Designing a minibinder for the UPF0102 protein EDF46_0786

This site on EDF46_0786, a UPF0102 protein from Actinomycetes, presents two chemistries side by side: a helix whose nonpolar side chains lie among glutamates, and a loop of small residues and prolines with exposed backbone. A binder spanning both must cover nonpolar surface while accommodating charges and polar groups.

Target sequence: MTEDRTHSSPDRGSSPDRGSRLELGAAGEEIAAEYLRECGYRVLARNWRCPEGEIDIVVADDDWVVVVEVKTRSSHAAGHPFESVTPTKLARLRRLTGAWARENPREGSRLRVDAVAVTVAGTAPPTVEHLENVA

Starting binder, 81 residues: MKRRRTILSVFRAFYKLKSEYKEDGMSLSEFASELKKTIRENLSKKQRKSFFILLGNYLKNSGLDDEALKAAIEEIIKEDQ

Computed backbone of the complex, before any changes:
Amino acid sequence: MTEDRTHSSPDRGSSPDRGSRLELGAAGEEIAAEYLRECGYRVLARNWRCPEGEIDIVVADDDWVVVVEVKTRSSHAAGHPFESVTPTKLARLRRLTGAWARENPREGSRLRVDAVAVTVAGTAPPTVEHLENVA
Amino acid sequence: MKRRRTILSVFRAFYKLKSEYKEDGMSLSEFASELKKTIRENLSKKQRKSFFILLGNYLKNSGLDDEALKAAIEEIIKEDQ
């Protein structure tokens, strides 16, 4: 018997676990949005869609419009906090940032892509890690 | 006032209450009462939904050994659904 720490049988992709992952992701995004507001940003959009894809959070201050990719994880098994932010993903995020800016021009603001990781690992309060300017 | 309005700040308050129960002689009923009060006074309905998802995840993953404490927290989650 193999000890698989993915929480349930791998061959069940699977309604109860899937619903819980979606709910956990949404809770993580809420934490990320609260964190960004505490940093002094105003939230302009959540889950913004265009033909090129989807942006998790868009925030702004007087100087910046920031496209934010949010990753929520429920365990420490994922290795490095931002492993899933690959060069291909960053290039896509840059294209999405351009799409946002074309539809939502904001005079005098610079554009930036950030990543926020929310860890909800259970032995401590949730934590937030924030990498600025990843793309 | 806004210090007590984030999900994270209420989660930190939960940890303080848990410590008071375990180390300072707070009764279980007092713990439950104070946690419910903290949630109601500091979080909007939308925030409570996210908080309870995170609290349920905590129970599932924390390795908490105290069955009476776990049951009290589970009751709070169920009551506010």
């Amino acid at each position: 018997m193999t000890e698989d720490r993915t929480h349930s049988s791998p061959d069940r992709g699977s309604s109860p676990d899937r619903g819980s992952r979606l709910e956990l992701g949404a809770a993580g995004e809420e934490i990320a949005a609260e964190y960004l507001r505490e940093c002094g940003y105003r939230v302009l959009a959540r889950n913004w869609r265009c033909p090129e894809g989807e942006i998790d959070i868009v925030v702004a201050d007087d100087d910046w419009v920031v496209v934010v990719e949010v990753k929520t994880r429920s365990s420490h098994a994922a290795g490095h906090p931002f492993e899933s932010v690959t060069p291909t993903k960053l290039a896509r995020l840059r294209r999405l940032t351009g799409a946002w800016a074309r539809e939502n021009p904001r005079e005098g603001s610079r554009l930036r892509v950030d990543a926020v990781a929310v860890t909800v690992a259970g032995t401590a309060p949730p934590t937030v890690e924030h990498l600025e300017n990843v793309a | 006032m806004k210090r007590r309005r984030t999900i994270l700040s209420v989660f930190r308050a939960f940890y303080k209450l848990k410590s008071e129960y375990k180390e300072d002689g707070m009764s279980l009923s007092e713990f439950a009462s104070e946690l419910k009060k903290t949630i109601r006074e500091n979080l909007s309905k939308k925030q409570r939904k996210s908080f309870f998802i995170l609290l349920g995840n905590y129970l599932k993953n924390s390795g908490l050994d105290d069955e009476a404490l776990k049951a009290a927290i589970e009751e709070i989650i169920k009551e506010d659904q």

All structures and binding effects here are computed estimates that would need confirming by experiment. Initially, the binder's helix 1 runs from target Glu30, Ile31 and Glu34 to the loop around Pro125, while its helix 3 lies against target Leu24, Ala27 and Val120. Each trial mutates the baseline, meaning the best binder so far.

Binding-wise, the Ile7→Trp/Leu8→Glu variant is predicted to be severely impaired. In baseline helix 1, Ile7 rests against target Glu30, Ile31 and Glu34, and Leu8 bridges target Ile31 and Pro126. The variant cannot be placed reliably. The indole may crowd the target helix, and the carboxylate would face nonpolar surface.

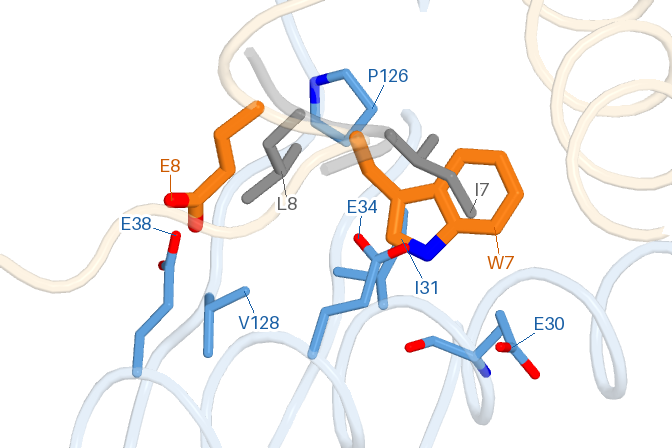
Ile7→Trp/Leu8→Glu is overlaid on the baseline pose, with old side chains gray, new ones orange, and target residues including Ile31, Glu34 and Pro126 blue. Only one of the repeated predictions is pictured each time, with dashes for its possible hydrogen bonds; some don't hold up in repeat predictions, and the text doesn't count them.

The Thr6→Ala/Leu8→Asp/Ser62→Ile change seems to hurt predicted binding badly. In the binder's loops, Thr6 leans on target Glu34, while Ser62 only grazes Gly122 and Thr123. No dependable pose emerges. An acid at position 8 is again a suspect, since burying a charge beside Ile31 would cost it its hydration.

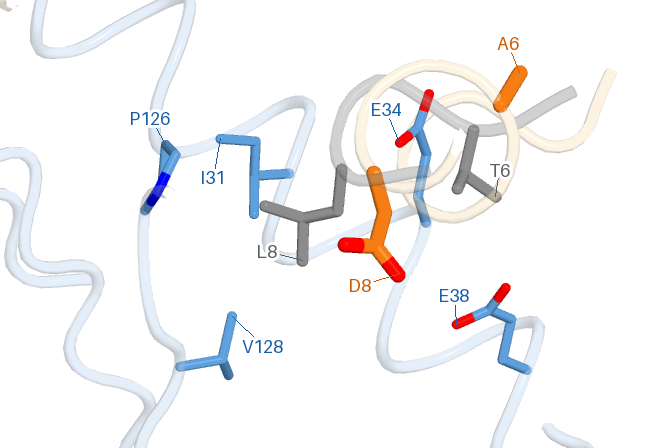
Leu8→Asp and Thr6→Ala are overlaid on the baseline pose near target Ile31, Glu34 and Pro126.

The binder bearing Leu8→Val/Gln47→His/Tyr58→Glu is computed to fall far below the baseline. Valine shortens the reach toward target Ile31 and Pro126, while the helix 3 mutations replace a hydrogen-bond partner of target Glu34 and a ring covering Gly122. With the binding mode unresolved, these possible costs cannot be separated.

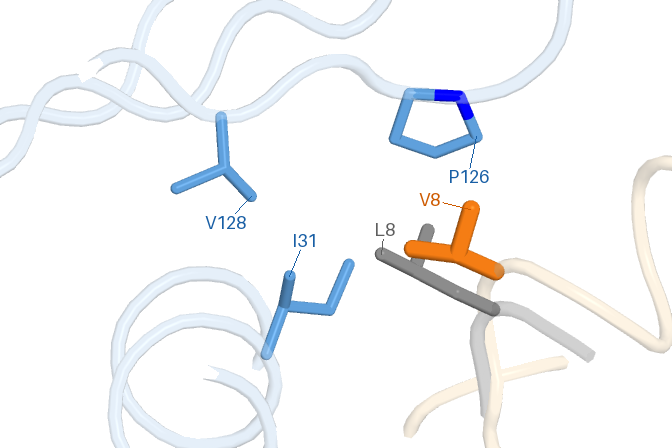
Leu8→Val is shown with target Ile31, Pro126 and Val128.

The Ile7→Val/Tyr58→Phe variant, modelled with the target, is seemingly a much weaker binder. Val7 keeps the backbone hydrogen bond and packing with target Glu34 but loses Glu30 and Ile31. Phe58 still meets target Gly122. The contacts point to the shortened side chain at position 7, although the missing hydroxyl could also matter.

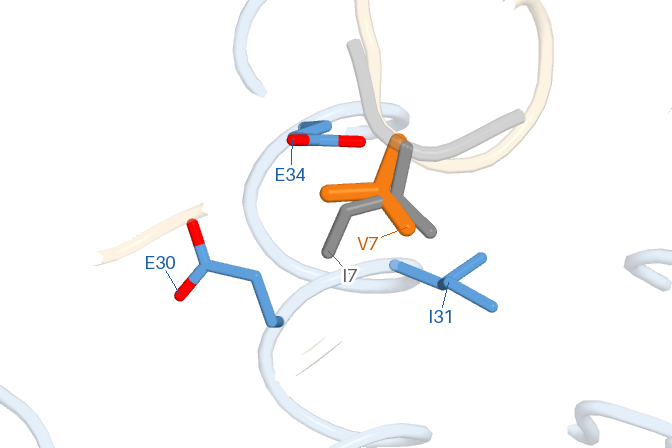
Ile7→Val is shown with target Glu30, Ile31 and Glu34.

Predicted binding after Phe11→Met/Asn57→Arg/Tyr58→Leu is about the same, so the baseline stays. In helix 1, Met11 keeps target Pro126 but gives up Pro125, which binder Arg12 picks up. In helix 3, Arg57 stays against target Leu24 and exchanges a hydrogen bond to the Val120 backbone for bonds to Ser20, while Leu58 retains Gly122. Binder Leu8 and Ile53 lose Ile31 and Leu24, respectively. Gains and losses plausibly cancel.

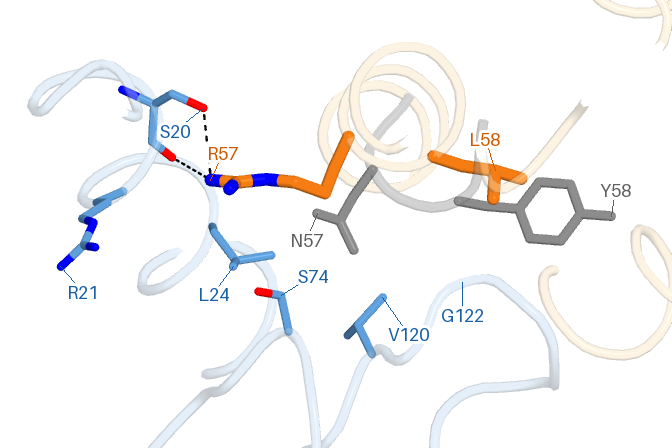
Asn57→Arg and Tyr58→Leu are shown with target Ser20, Leu24, Val120 and Gly122.

It seems that Phe11→Tyr/Asn57→Phe, placed in the baseline, is favorable to predicted binding, and both mutations are carried forward. Tyr11 keeps a ring against target Pro125 and Pro126. Phe57 gives up the hydrogen bond to target Val120 but spreads across Leu24, Ser74, Val120, Ala121 and Gly122. Nearby, binder Leu54 trades Ala27 for Pro126, and Tyr58 leaves Gly122. The broader packing at position 57 may explain the gain, but neither mutation is tested alone.

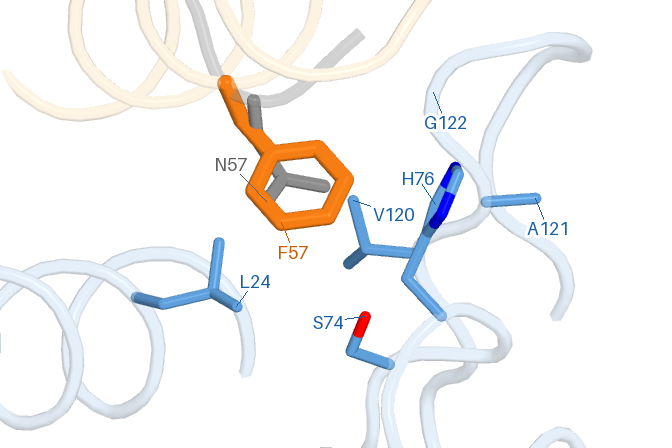
Asn57→Phe is shown with target Leu24, Ser74, Val120, Ala121 and Gly122.

In predicted binding, the Tyr11→Glu/Tyr15→Ile/Leu54→Met variant is greatly impaired. Both helix 1 tyrosines cover the target loop in the baseline, Tyr15 also hydrogen bonding to the Gly122 and Ala124 backbone, while Leu54 touches target Ile31, Val120 and Pro126. The variant finds no clear position, perhaps because both rings go at once and a charge arrives beside the prolines.

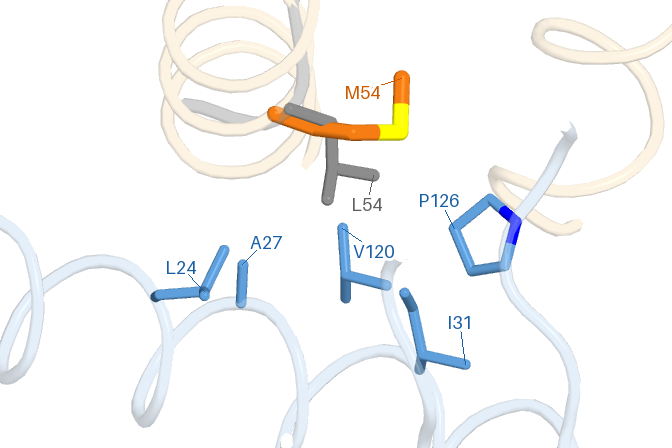
Leu54→Met is overlaid on the baseline pose near target Ile31, Val120 and Pro126.

The Leu8→Trp/Ser50→Leu change is expected to hurt binding greatly. Baseline Leu8 fits against target Ile31 and Pro126, and little Ser50 in helix 3 sits against Ala27 and Glu30. The new arrangement is uncertain, but either larger side chain could hold the proteins apart despite offering more nonpolar surface.

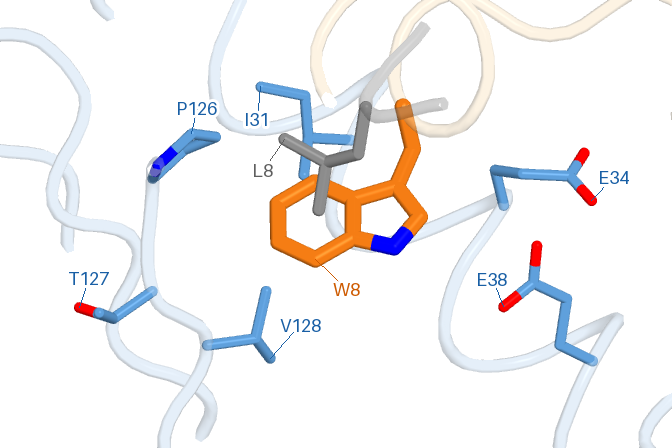
Leu8→Trp is shown with target Ile31, Glu34, Pro126 and Val128.

The binder bearing Tyr15→Leu/Glu23→Ser/Leu43→Met is predicted to outperform the baseline and replaces it. Leu15 keeps target Pro125 but forfeits the tyrosine's hydrogen bonds to the loop, and binder Lys46 gains packing against target Glu30. Binder positions 23, in helix 1, and 43, in a loop, make no lasting target contact before or after. The contacts do not readily explain the gain, though shedding a negative charge might suit this acidic site.

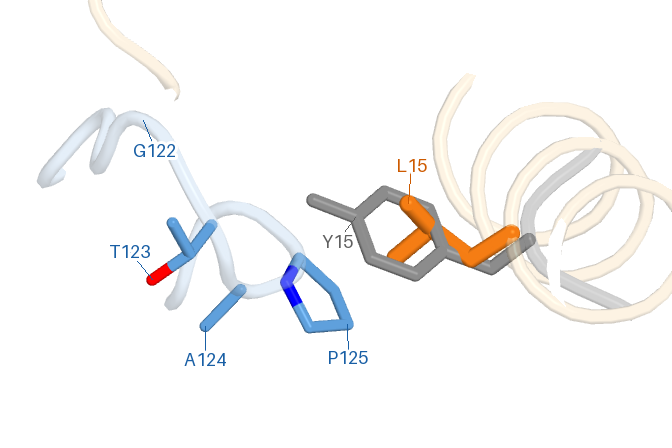
Tyr15→Leu is shown with target Gly122, Thr123, Ala124 and Pro125.

Modelled in the complex, the Leu8→Ile/Arg12→Lys/Gly25→Lys variant is seemingly a stronger binder, and it becomes the baseline. Ile8 preserves contact with target Ile31 and Pro126, Lys12 with Pro125, and binder loop position 25 remains unengaged. Binder Tyr11 now reaches Gly122 and Ala124 and hydrogen bonds to the Gly122 backbone, while Leu54 loses Ile31. Helix 1 may be settling more closely onto the loop, though no single mutation can be credited.

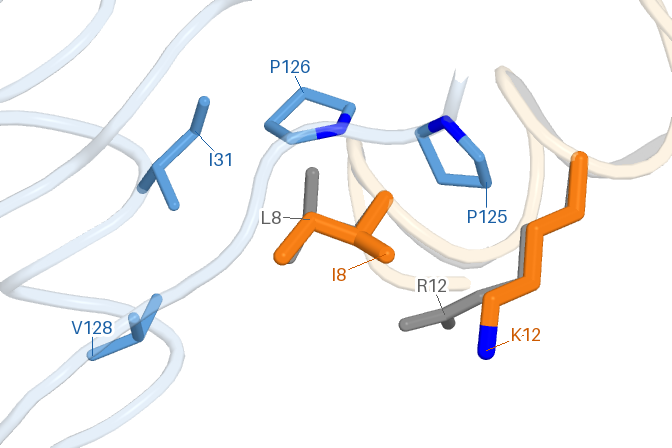
Leu8→Ile and Arg12→Lys are shown with target Ile31, Pro125 and Pro126.

Computed binding after Lys12→Glu/Ile53→Val/Phe57→Glu is essentially the same, and the mutations are not kept. Glu12 still touches target Pro125, and Val53 in helix 3 keeps target Glu23, Leu24 and Ala27. Glu57 retains only Leu24 and Val120. Compensation may come from elsewhere in the binder: Leu54 regains Ile31, Tyr58 meets Thr123, and Asn61 hydrogen bonds to target His76.

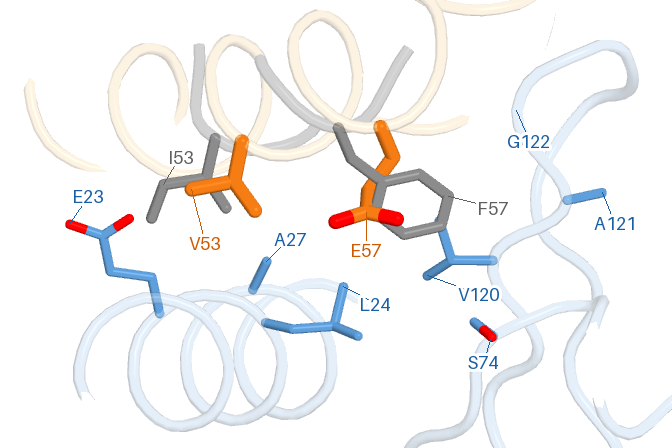
Phe57→Glu and Ile53→Val are shown with target Glu23, Leu24, Ala27 and Val120.

Placed in the baseline, Ile8→His/Tyr11→Lys/Lys46→Tyr seems highly unfavorable to predicted binding. Polar side chains replace those covering target Ile31 and the prolines, and helix 3 loses the lysine that forms a salt bridge with target Glu30. No trustworthy complex results. Any relief from removing a positive charge near target Arg46 is apparently outweighed.

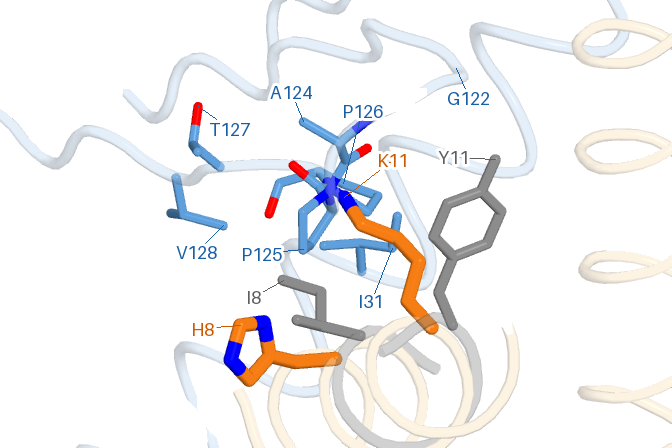
Tyr11→Lys and Ile8→His are overlaid on the baseline pose near target Ile31, Pro125 and Pro126.

Binding-wise, the Ile7→Asn/Tyr11→Pro/Gln47→Glu variant is computed to be sharply impaired. Its placement is unresolved, and each mutation has a plausible cost. Asparagine brings an amide to target Ile31, proline removes the aromatic ring and can distort helix 1, and glutamate turns a hydrogen-bond partner of target Glu34 into a like charge.

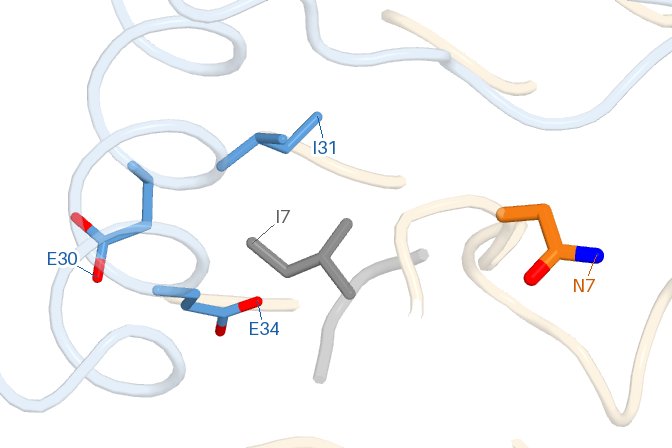
Ile7→Asn is overlaid on the baseline pose near target Glu30, Ile31 and Glu34.

The Ile7→Tyr/Tyr11→Leu/Lys12→Val change seems to hurt modelled binding severely. Without a settled pose, the causes are inferred: tyrosine may be too bulky against target Ile31, leucine cannot hydrogen bond to Gly122, and valine, a poorer helix former than lysine, may fall short of Pro125.

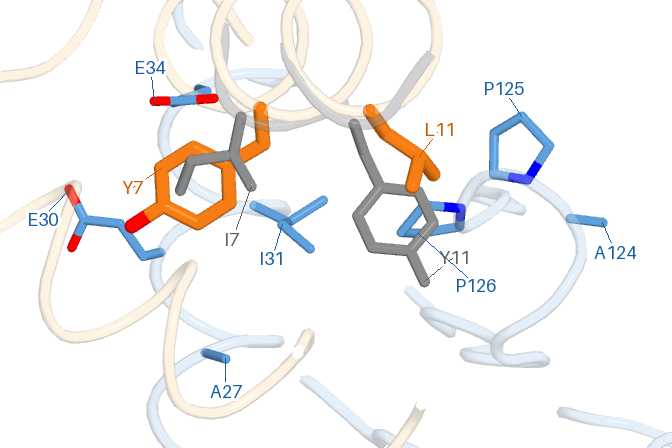
Tyr11→Leu and Ile7→Tyr are overlaid on the baseline pose near target Ile31, Glu34, Pro125 and Pro126.

The binder bearing Ile8→Lys/Leu15→Phe/Ile53→Phe is predicted to trail the baseline by a wide margin. Lys8 loses target Ile31 and merely brushes Glu34, Pro126, Thr127 and Val128. Phe15 covers target Thr123, Ala124 and Pro125, as Leu15 does in this baseline, while Phe53 loses Ala27. Binder Tyr11 also lets go of Gly122 and Ala124, suggesting that the added charge and bulk disturb neighboring contacts too.

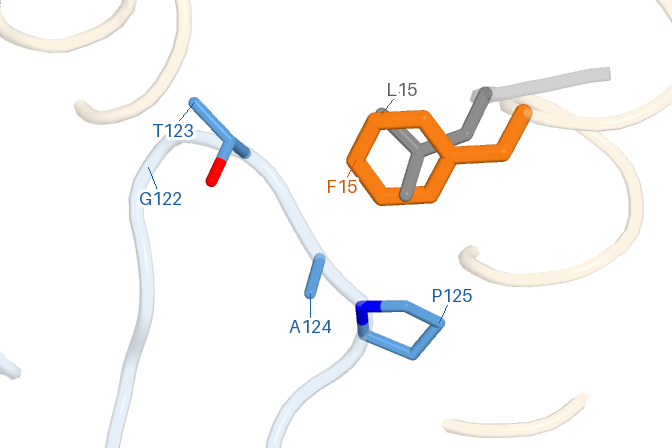
Leu15→Phe is shown with target Thr123, Ala124 and Pro125.

The Thr6→Tyr/Tyr11→Ser variant, modelled with the target, appears to be a far weaker binder. Baseline Thr6 lies against target Glu34 and Glu38, where a large ring may not fit. Serine keeps a hydroxyl at position 11 but is probably too short to cover the prolines or reach Gly122. The variant's own contacts cannot be assigned.

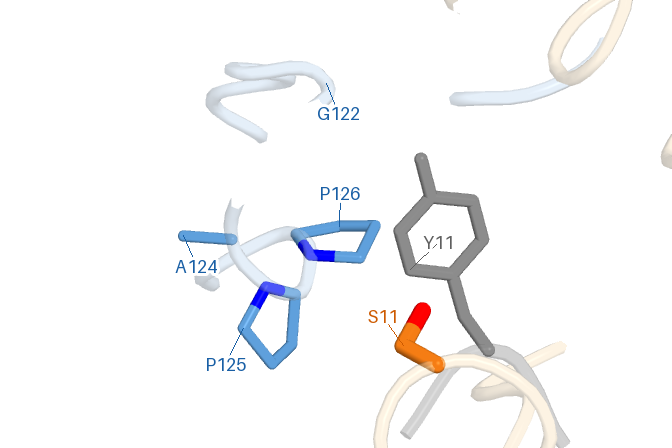
Tyr11→Ser is overlaid on the baseline pose near target Gly122, Ala124, Pro125 and Pro126.

Expected binding after Ile7→Thr/Tyr11→Glu/Lys12→Arg is much weaker. No convincing bound arrangement appears. Arg12 is tolerated in earlier baselines, so the likelier causes are the smaller, more polar threonine beside target Ile31 and the carboxylate replacing the ring on Pro125 and Pro126.

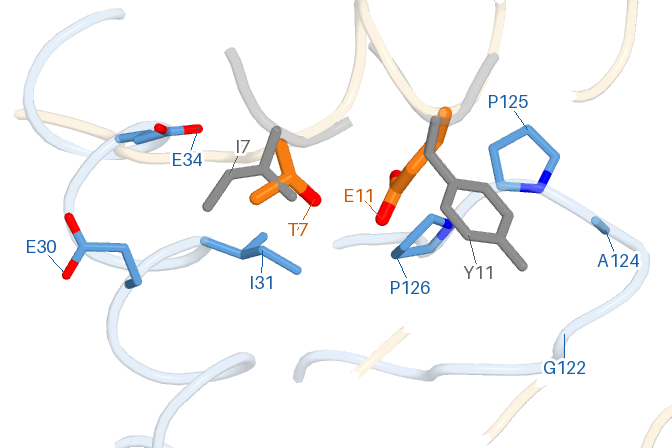
Tyr11→Glu and Ile7→Thr are overlaid on the baseline pose near target Ile31, Glu34, Pro125 and Pro126.

It seems that Phe52→Leu/Ile53→Thr/Phe57→Tyr, placed in the baseline, is unfavorable to predicted binding. Within helix 3, position 52 has no persistent target contact either way. Thr53 keeps target Glu23 and Ala27 but loses Leu24, and Tyr57 retains only Leu24 and Val120. Binder Leu54 gains Ala27, while Tyr11 loses its packing against Gly122. Because Glu57 shows the same reduced footprint without a net penalty, poorer coverage of Leu24 by position 53 may be the difference.

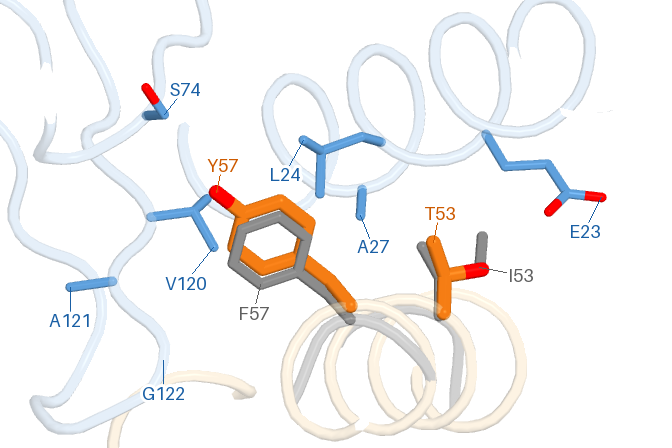
Phe57→Tyr and Ile53→Thr are shown with target Glu23, Leu24, Ala27 and Val120.

The best design carries Leu8→Ile/Phe11→Tyr/Arg12→Lys/Tyr15→Leu/Glu23→Ser/Gly25→Lys/Leu43→Met/Asn57→Phe. It is predicted to bind far better than the starting binder, and its interface is modelled with confidence.

Final sequence: MKRRRTIISVYKAFLKLKSEYKSDKMSLSEFASELKKTIRENMSKKQRKSFFILLGFYLKNSGLDDEALKAAIEEIIKEDQ

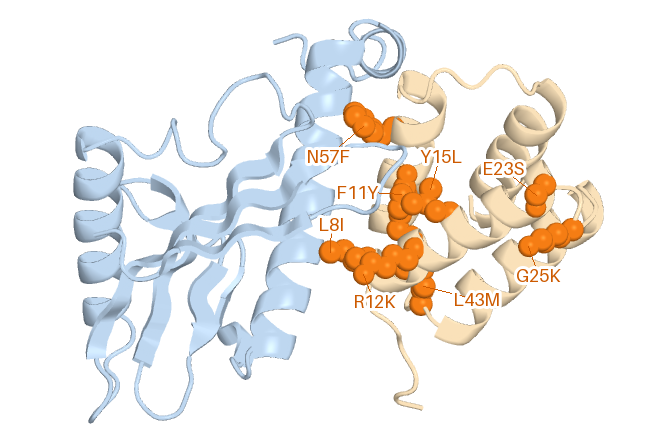
The final complex is shown with the target pale blue, the binder pale orange, and side chains that differ from the start as orange spheres.

The predictions favor a closely fitted, largely nonpolar face on binder helix 1, although every preference is inferred from combined mutations. They favor isoleucine at position 7 against target Ile31, and isoleucine or leucine at position 8 between Ile31 and Pro126. Every variant with a smaller, aromatic, polar or charged residue at either position fares far worse. At position 11 they favor tyrosine, which covers the target prolines and reaches the Gly122 backbone. Phenylalanine and methionine appear workable there, whereas charged residues, serine, proline and leucine all accompany large losses. Leucine suffices at position 15, and position 12 accepts either charge.

On binder helix 3, the predictions favor keeping Ser50 small, isoleucine or valine at position 53 against target Leu24, and Leu54 against Val120. Phenylalanine gives the broadest packing at position 57, though that position tolerates other chemistry. At the acidic edge, the best design pairs binder Lys46 with target Glu30, and binder Gln47 and the Ile7 backbone with target Glu34. Above all, the predictions favor keeping charge and poorly sized side chains off the patch formed by target Ile31 and Pro126.